The target is ketohydroxyglutarate aldolase from Ornithinimicrobium cerasi, possibly a single domain of it: MTSRRVTVTVDDGHVDAVLDVAAELARRGMTVESVLQALGIVTGTADHPEELRDVPGVLSVDAEQDVRLAPPGADVQAAEVSPDG

The starting binder is an antibody Fv: VH: DVQLQESGPSLVKPSQTLSLTCSVTGDPDSGEPWSWIRKFPGNRLEYMGFVFSDGSTNYNPSLKSRISITRDTSKNQYYLDLNSVTTEDTATYYCANAPGYYWGQGTLVTVSA VL: DIVLTQSPATLSVTPGNSVSLSCRASQSVLLLLHWYQQKSHESPRLLIKYASRSLSGIPSRFSGSGSGTDFTLSINSVETEDFGMYFCQQERTPPVTFGGGTKLEIK

Predicted complex (target, then binder):
Amino acid sequence: MTSRRVTVTVDDGHVDAVLDVAAELARRGMTVESVLQALGIVTGTADHPEELRDVPGVLSVDAEQDVRLAPPGADVQAAEVSPDG
Amino acid sequence: DVQLQESGPSLVKPSQTLSLTCSVTGDPDSGEPWSWIRKFPGNRLEYMGFVFSDGSTNYNPSLKSRISITRDTSKNQYYLDLNSVTTEDTATYYCANAPGYYWGQGTLVTVSA
Amino acid sequence: DIVLTQSPATLSVTPGNSVSLSCRASQSVLLLLHWYQQKSHESPRLLIKYASRSLSGIPSRFSGSGSGTDFTLSINSVETEDFGMYFCQQERTPPVTFGGGTKLEIK
């Protein structure tokens, strides 16, 4: 499955233009499901969430995480430590 | 003021590649994507695709591997290549930003043997 | 693809009267819908963005309303310069699509 749920946060400088950011996200391939204008949040799905981070006005892109990989505080060392050293 | 002007051939033979240039003058907003749109006989509009400031693109799936949109930022020019054209590609071609605050004048391209 | 159905296809009006143009989407486009005008021998002009947001330089007689699947462009007291084609456009779901248009013509 290549499509992932994403939450996009609009930076403070663009909060008045959340619909403009939502439209740009859609042009980049996001299927927009909601626009929470007062909160500066756009939600939906995308095949390539990493491509959304460069959209002007985007503060962050939070894609559906795979919590199977790293529970909070559990084995950060296994993900972070290089095998060679 | 931002101004857009399409240029290229007005007649293309079937199976050839249609190539158009959009020249932009004025002070365009950096980061806005630029697009190609065409209007068929009978007033049907079709959005062909975008090119973004980083050079990436998003194309209408109906055009799939036939379309290429590119940009030359040093010249403020945007290009459309549409491969393997047929008579069904006869249309007026526009370049525009998104959303379409600025449009070119449009150029009629006829595909005919 | 999201299909935008505009009605009526042709609308004949005497200058001074008010009209409403309809755009219906096959599925919700939220507020990500725009209206364009295209007069004969001219390029399209953006009239209304995001269903109802006015733009600088567009006469106040143009207004938009709606959300989701049903949208309306209203022209209060049509003037002779308003005759031409009107298109709606959605950009919620790729690919971007346009409606088939409404021709506004003099009665």

The site is a helical stretch of the target, including L19, D20, A23, E24, R27 and R28, and a neighboring strand from V32 to V35. Heavy-chain loops initially meet the two arginines, while light-chain loops cover L19, D20 and the strand and also reach R27. Numbering is sequential along each chain. All structures and binding outcomes here are computed predictions, not assay results.

The first replacement is heavy-chain S35D, and predicted binding moves downward. Neither side chain at this CDR-H1 position holds a contact with the target, so contacts do not explain the loss. An acid left without a partner may be costly.

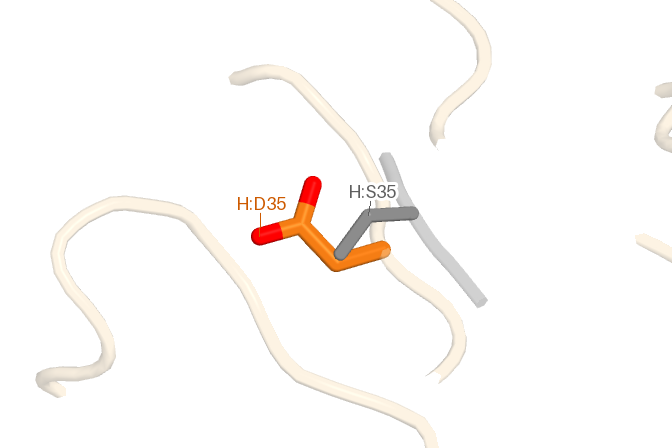
Heavy-chain S35D, with no target residue near enough to draw; close-ups show old side chains gray, new ones orange and target residues blue. Dashes in these pictures mark polar contacts in a single prediction; only those that persist from model to model count as bonds in the text.

Light-chain Y50F, in CDR-L2, probably makes no real difference to predicted affinity. Phenylalanine still lies against target L19, D20 and A23 but loses tyrosine's hydrogen bonds to D20 and the L19 backbone. Those bonds appear dispensable here, and the starting design is kept.

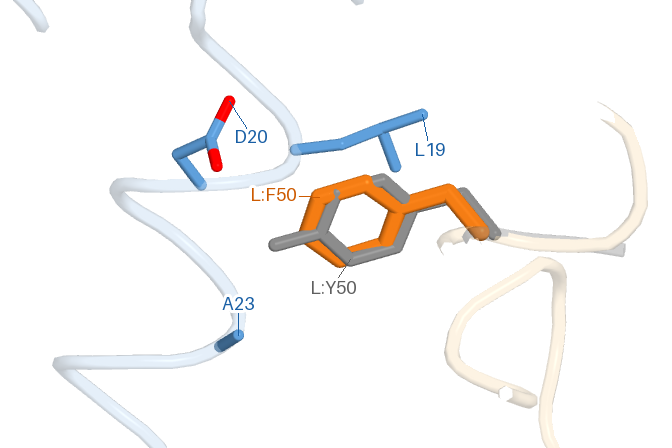
Light-chain Y50F beside target L19, D20 and A23.

Light-chain R92E seems to hurt modelled binding badly. This CDR-L3 residue still touches target V32 but loses its hydrogen bond to that residue's backbone. Glutamate's side chain cannot donate such a bond, and it may also be repelled by nearby target E33.

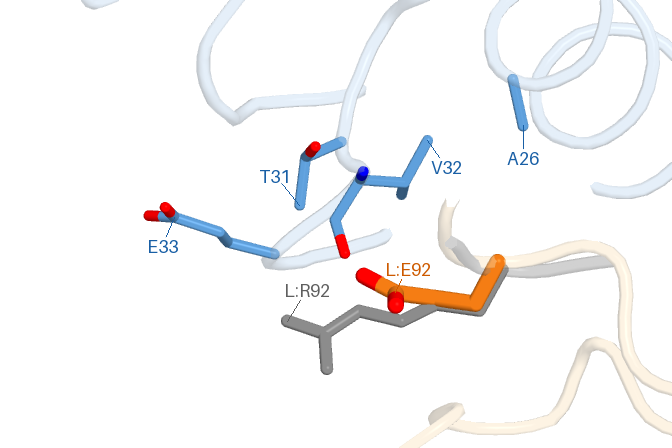
Light-chain R92E with target A26, T31, V32 and E33.

Heavy-chain P33R behaves as a severely compromised binder in the prediction. The CDR-H1 proline rests against target E24, whereas the variant cannot be placed reliably. A long, positive side chain may fit poorly so close to target R27.

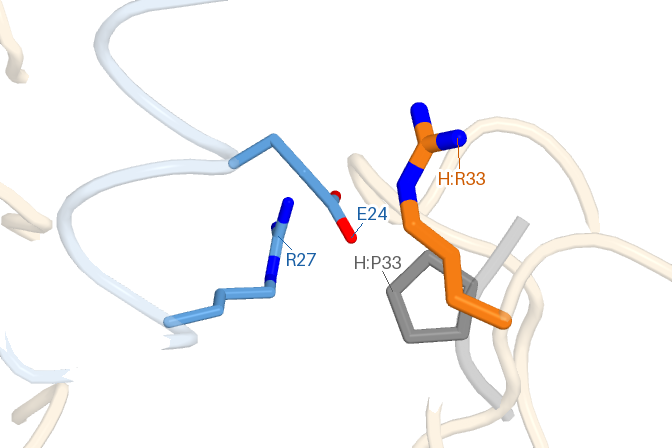
Heavy-chain P33R near target E24 and R27.

With heavy-chain P99R and light-chain R92K and V96E, the predicted strength of binding grows. Light-chain K92 keeps the hydrogen bond to the target V32 backbone. Heavy-chain R99 only grazes target R27, as proline did, and light-chain E96 brings a complementary charge to the edge of that arginine. Light-chain R53 also gains a salt bridge with target D20. No single replacement can be credited, but all three carry forward in the best design so far.

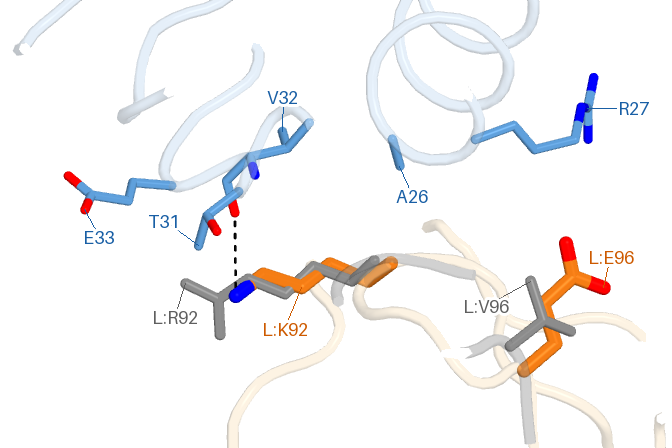
Light-chain R92K and V96E with target A26, R27, T31, V32 and E33.

Heavy-chain P33D and N58A, with light-chain Y50M and P94Y, send predicted binding sharply downward. Heavy-chain D33 puts a negative charge beside target E24, and heavy-chain A58 loses the hydrogen bond to the target R27 backbone. Light-chain M50 keeps contact with target L19 and D20 without the hydrogen bond, while light-chain Y94 makes only glancing contact. Repulsion and lost polar bonds plausibly share the blame.

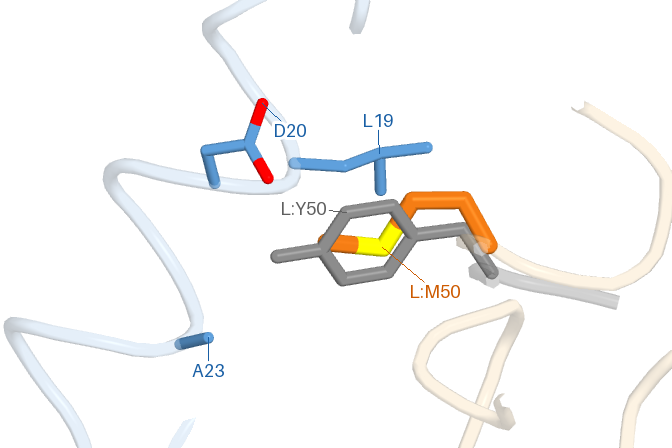
Light-chain Y50M beside target L19, D20 and A23.

Light-chain L30M, P94V and E96D probably bring a large loss in predicted affinity. The methionine extends along the target strand to S34 and V35, the valine meets target R27, and the aspartate forms a salt bridge with it. Heavy-chain A98 loses contact with that arginine, but the contacts otherwise leave the decline unexplained. More contact need not mean a better fit.

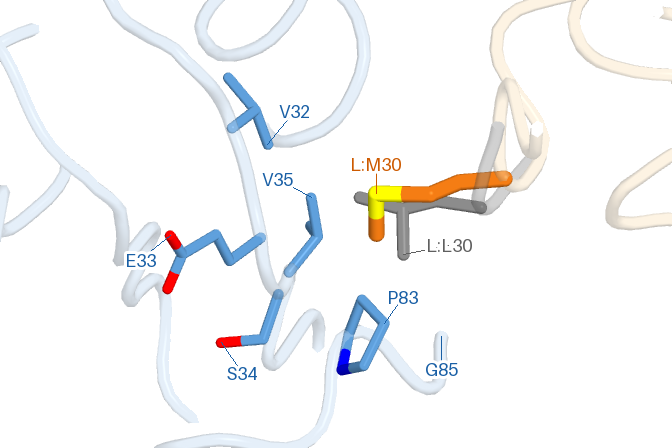
Light-chain L30M with target V32, E33, S34, V35, P83 and G85.

Heavy-chain A98Y with light-chain L30T and L32I seems to hurt modelled binding severely. Beforehand, the CDR-H3 alanine sits against target R27, light-chain L30 covers target V32 and E33, and light-chain L32 brushes target L19 and A23. The variant has no dependable placement, so crowding by tyrosine or a poor fit of the beta-branched residues remains conjecture.

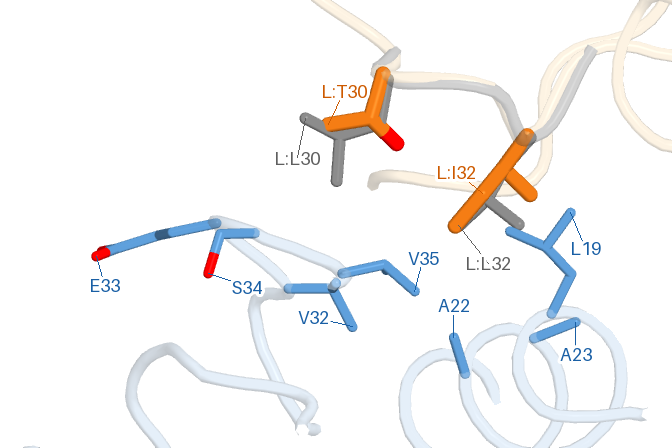
Light-chain L30T and L32I, overlaid on the earlier pose, with target L19, A22, A23 and V32 to V35.

The variant with heavy-chain F52K and light-chain L30Y and R53Y is predicted to be a much weaker binder. It removes a ring lying against target R27 and R28, the leucine on the strand, and the arginine paired with target D20. Its position on the target is uncertain, though a lysine facing two arginines would be expected to repel them.

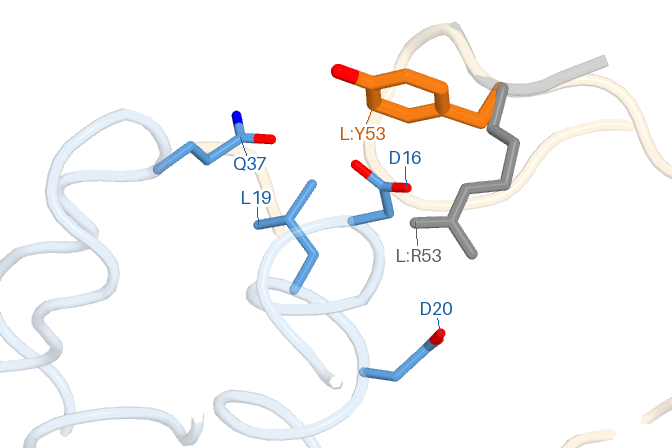
Light-chain R53Y, overlaid on the earlier pose, with target D16, L19, D20 and Q37.

With heavy-chain F52L and light-chain Y50S and K92R, the predicted strength of binding persists. Heavy-chain L52 retains target R28 but not R27, light-chain S50 retains L19 but not D20, and light-chain R92 bonds to the V32 backbone as lysine does. Light-chain L32 gains contact with target L19, perhaps offsetting the losses. The best design so far is unchanged.

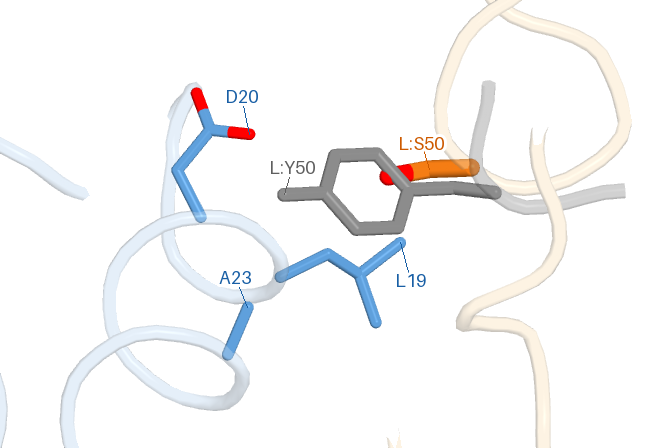
Light-chain Y50S beside target L19, D20 and A23.

Light-chain Y50N moves predicted binding upward. Asparagine keeps the contact with target L19 and the hydrogen bond to D20, and light-chain L32 settles against L19. That leucine contact also appears in the serine variant, so the advantage may lie in combining a compact side chain with the bond to D20. This becomes the best design so far.

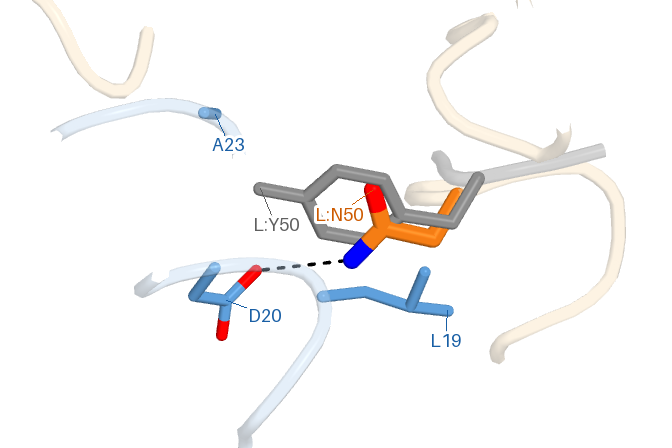
Light-chain Y50N beside target L19, D20 and A23.

Heavy-chain D54S with light-chain L30W and K49R probably costs a great deal of predicted affinity. The CDR-H2 serine gives up a salt bridge with target R28, and the tryptophan spreads across target V32 to V35. Light-chain R49 and heavy-chain R99 both gain salt bridges with target D20, which apparently cannot offset the lost pairing, the bulky ring, or both.

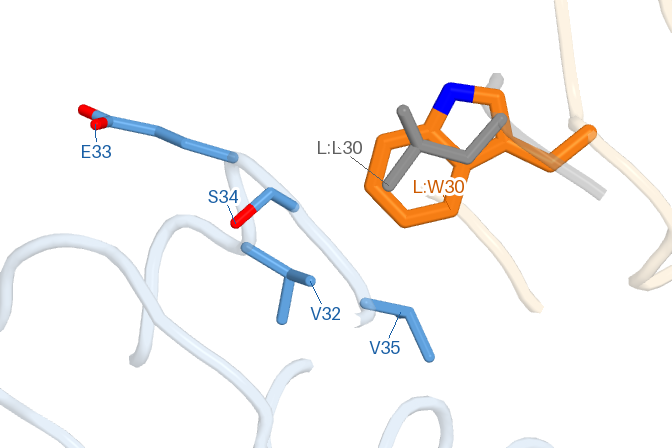
Light-chain L30W along target V32, E33, S34 and V35.

Heavy-chain E32Q with light-chain L31D and P94F seems to do serious harm to modelled binding. The glutamate has no lasting target contact, but the leucine touches target L19 and the proline target A26. No trustworthy pose emerges. A charge against L19, or a large ring against A26, could disrupt these nonpolar contacts.

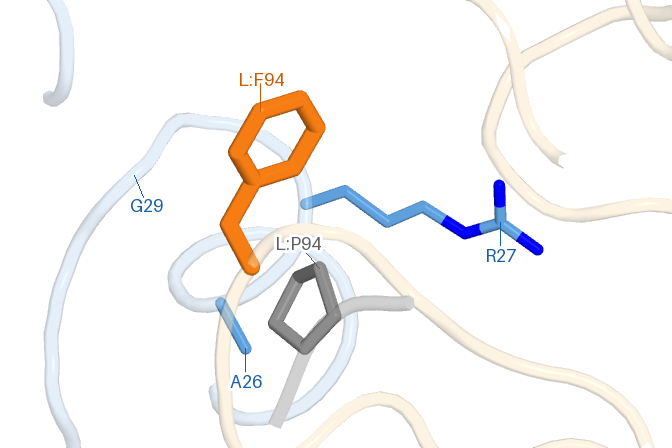
Light-chain P94F near target A26, R27 and G29.

The variant with heavy-chain F50W and A98Y and light-chain R53H is predicted to bind far less well. Both new heavy-chain rings touch target R27, but the backbone hydrogen bond from position 98 to that arginine disappears. Histidine loses the salt bridge with target D20, although light-chain K49 gains one. The space around R27 may be too tight for the larger rings.

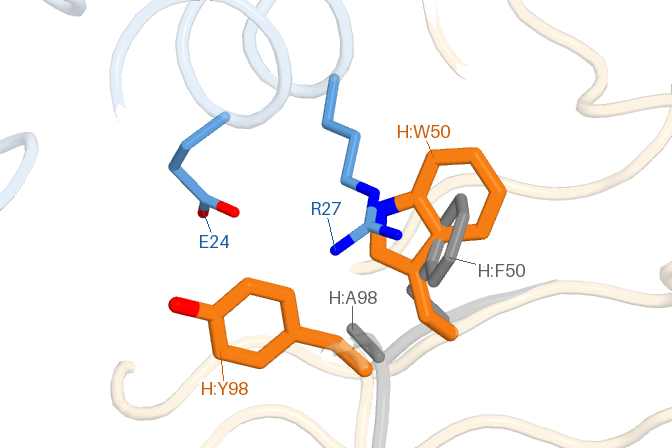
Heavy-chain A98Y and F50W with target E24 and R27, the old binder overlaid on the new pose.

With heavy-chain E32I, F52A and S56G and light-chain E96G, the predicted strength of binding shrinks. The binder adopts a different pose, with heavy-chain I32 against target D12 and heavy-chain A52 just reaching target A38. Neither glycine holds a contact. Losing both the ring over target R27 and R28 and the light-chain E96 salt bridge to R27 may remove the original anchor.

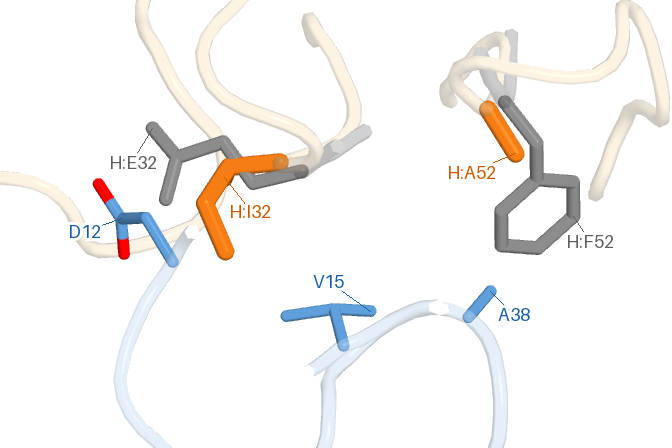
Heavy-chain F52A and E32I with target D12, V15 and A38, the old binder overlaid on the new pose.

Light-chain N50Y, K92Q and E96G move predicted binding downward. Tyrosine recovers its contacts with target L19, D20 and A23, and glutamine bonds to the target V32 backbone. However, glycine forfeits the salt bridge to target R27, which now has the like charge of heavy-chain R99 nearby, and light-chain L32 leaves target L19. Both the lost acid and the restored tyrosine may contribute.

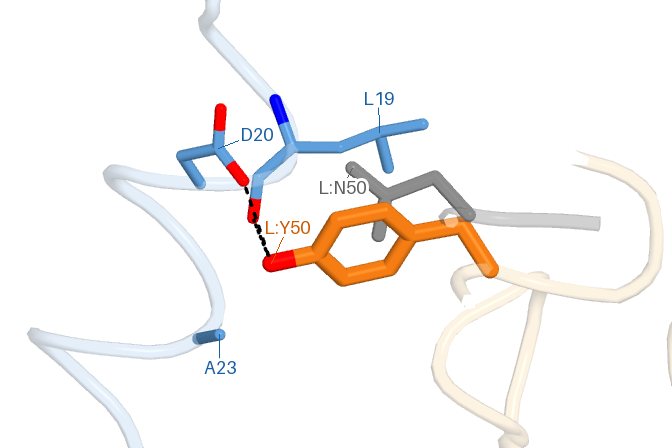
Light-chain N50Y beside target L19, D20 and A23.

Heavy-chain E32V, P33S and S35D with light-chain E91D probably give a gain in predicted affinity. The shorter light-chain D91 releases target R27, while heavy-chain D35 forms a salt bridge with it and heavy-chain S33 and Y47 form hydrogen bonds. Heavy-chain V32 stays clear of the target, and heavy-chain R99 pairs with target D20. S35D, unfavorable alone in the starting design, now has a partner, perhaps because the surrounding changes let R27 reach it. All four replacements enter the best design so far, with their individual shares unknown.

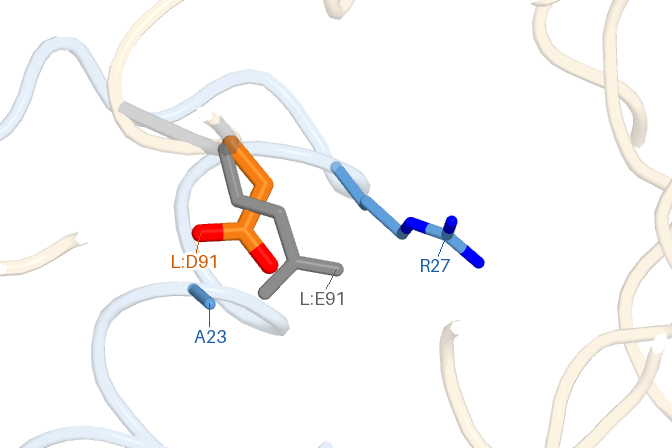
Light-chain E91D near target A23 and R27.

Light-chain L30S seems to hurt modelled binding greatly. The CDR-L1 leucine only skims target V32 to V35, yet with serine the complex is no longer reliably placed. The leucine may shield the strand or support its own loop more than its light contacts suggest.

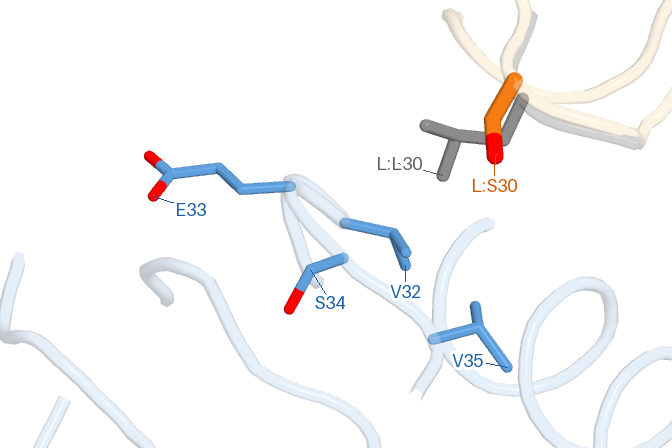
Light-chain L30S, overlaid on the earlier pose, with target V32, E33, S34 and V35.

The best design overall carries heavy-chain E32V, P33S, S35D and P99R and light-chain Y50N, E91D, R92K and V96E. It is predicted to bind far better than the start, with a confidently modelled interface.

Its sequence is: VH: DVQLQESGPSLVKPSQTLSLTCSVTGDPDSGVSWDWIRKFPGNRLEYMGFVFSDGSTNYNPSLKSRISITRDTSKNQYYLDLNSVTTEDTATYYCANARGYYWGQGTLVTVSA VL: DIVLTQSPATLSVTPGNSVSLSCRASQSVLLLLHWYQQKSHESPRLLIKNASRSLSGIPSRFSGSGSGTDFTLSINSVETEDFGMYFCQQDKTPPETFGGGTKLEIK

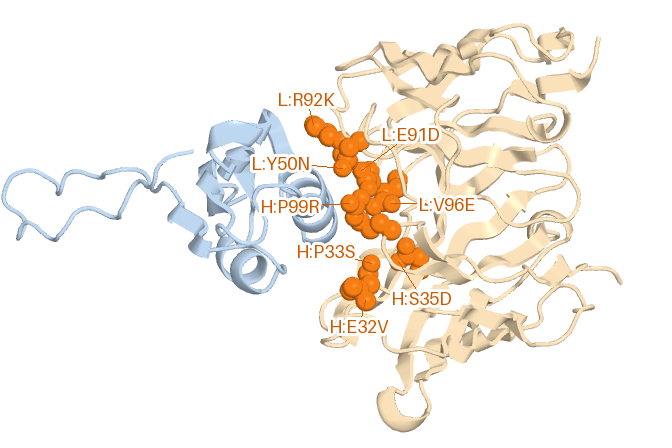
The final complex, with the target pale blue, the binder pale orange and side chains that differ from the start as orange spheres.

The predictions favor a binder that surrounds target R27 with acids, polar groups and moderately sized rings. Heavy-chain D35 and light-chain E96 supply the charges, heavy-chain S33, Y47 and N58 the hydrogen bonds, and heavy-chain F50 and F52 the flat surfaces. Target D20 calls for positive partners, heavy-chain R99 and light-chain K49, and a compact hydrogen bonder at light-chain position 50. Nonpolar light-chain L31, L32 and P94 cover target L19, A22, A23 and A26.

Along the strand, the predictions favor lysine or arginine at light-chain position 92, bonding to the target V32 backbone, and leucine at light-chain position 30. Every variant that replaces this leucine fares much worse, although only serine is tested alone. They disfavor glutamate at light-chain 92 and arginine at heavy-chain 33. On the weaker evidence of combined replacements, they also disfavor an acid beside target E24, larger rings around R27, and removal of the acids at heavy-chain 54 and light-chain 96.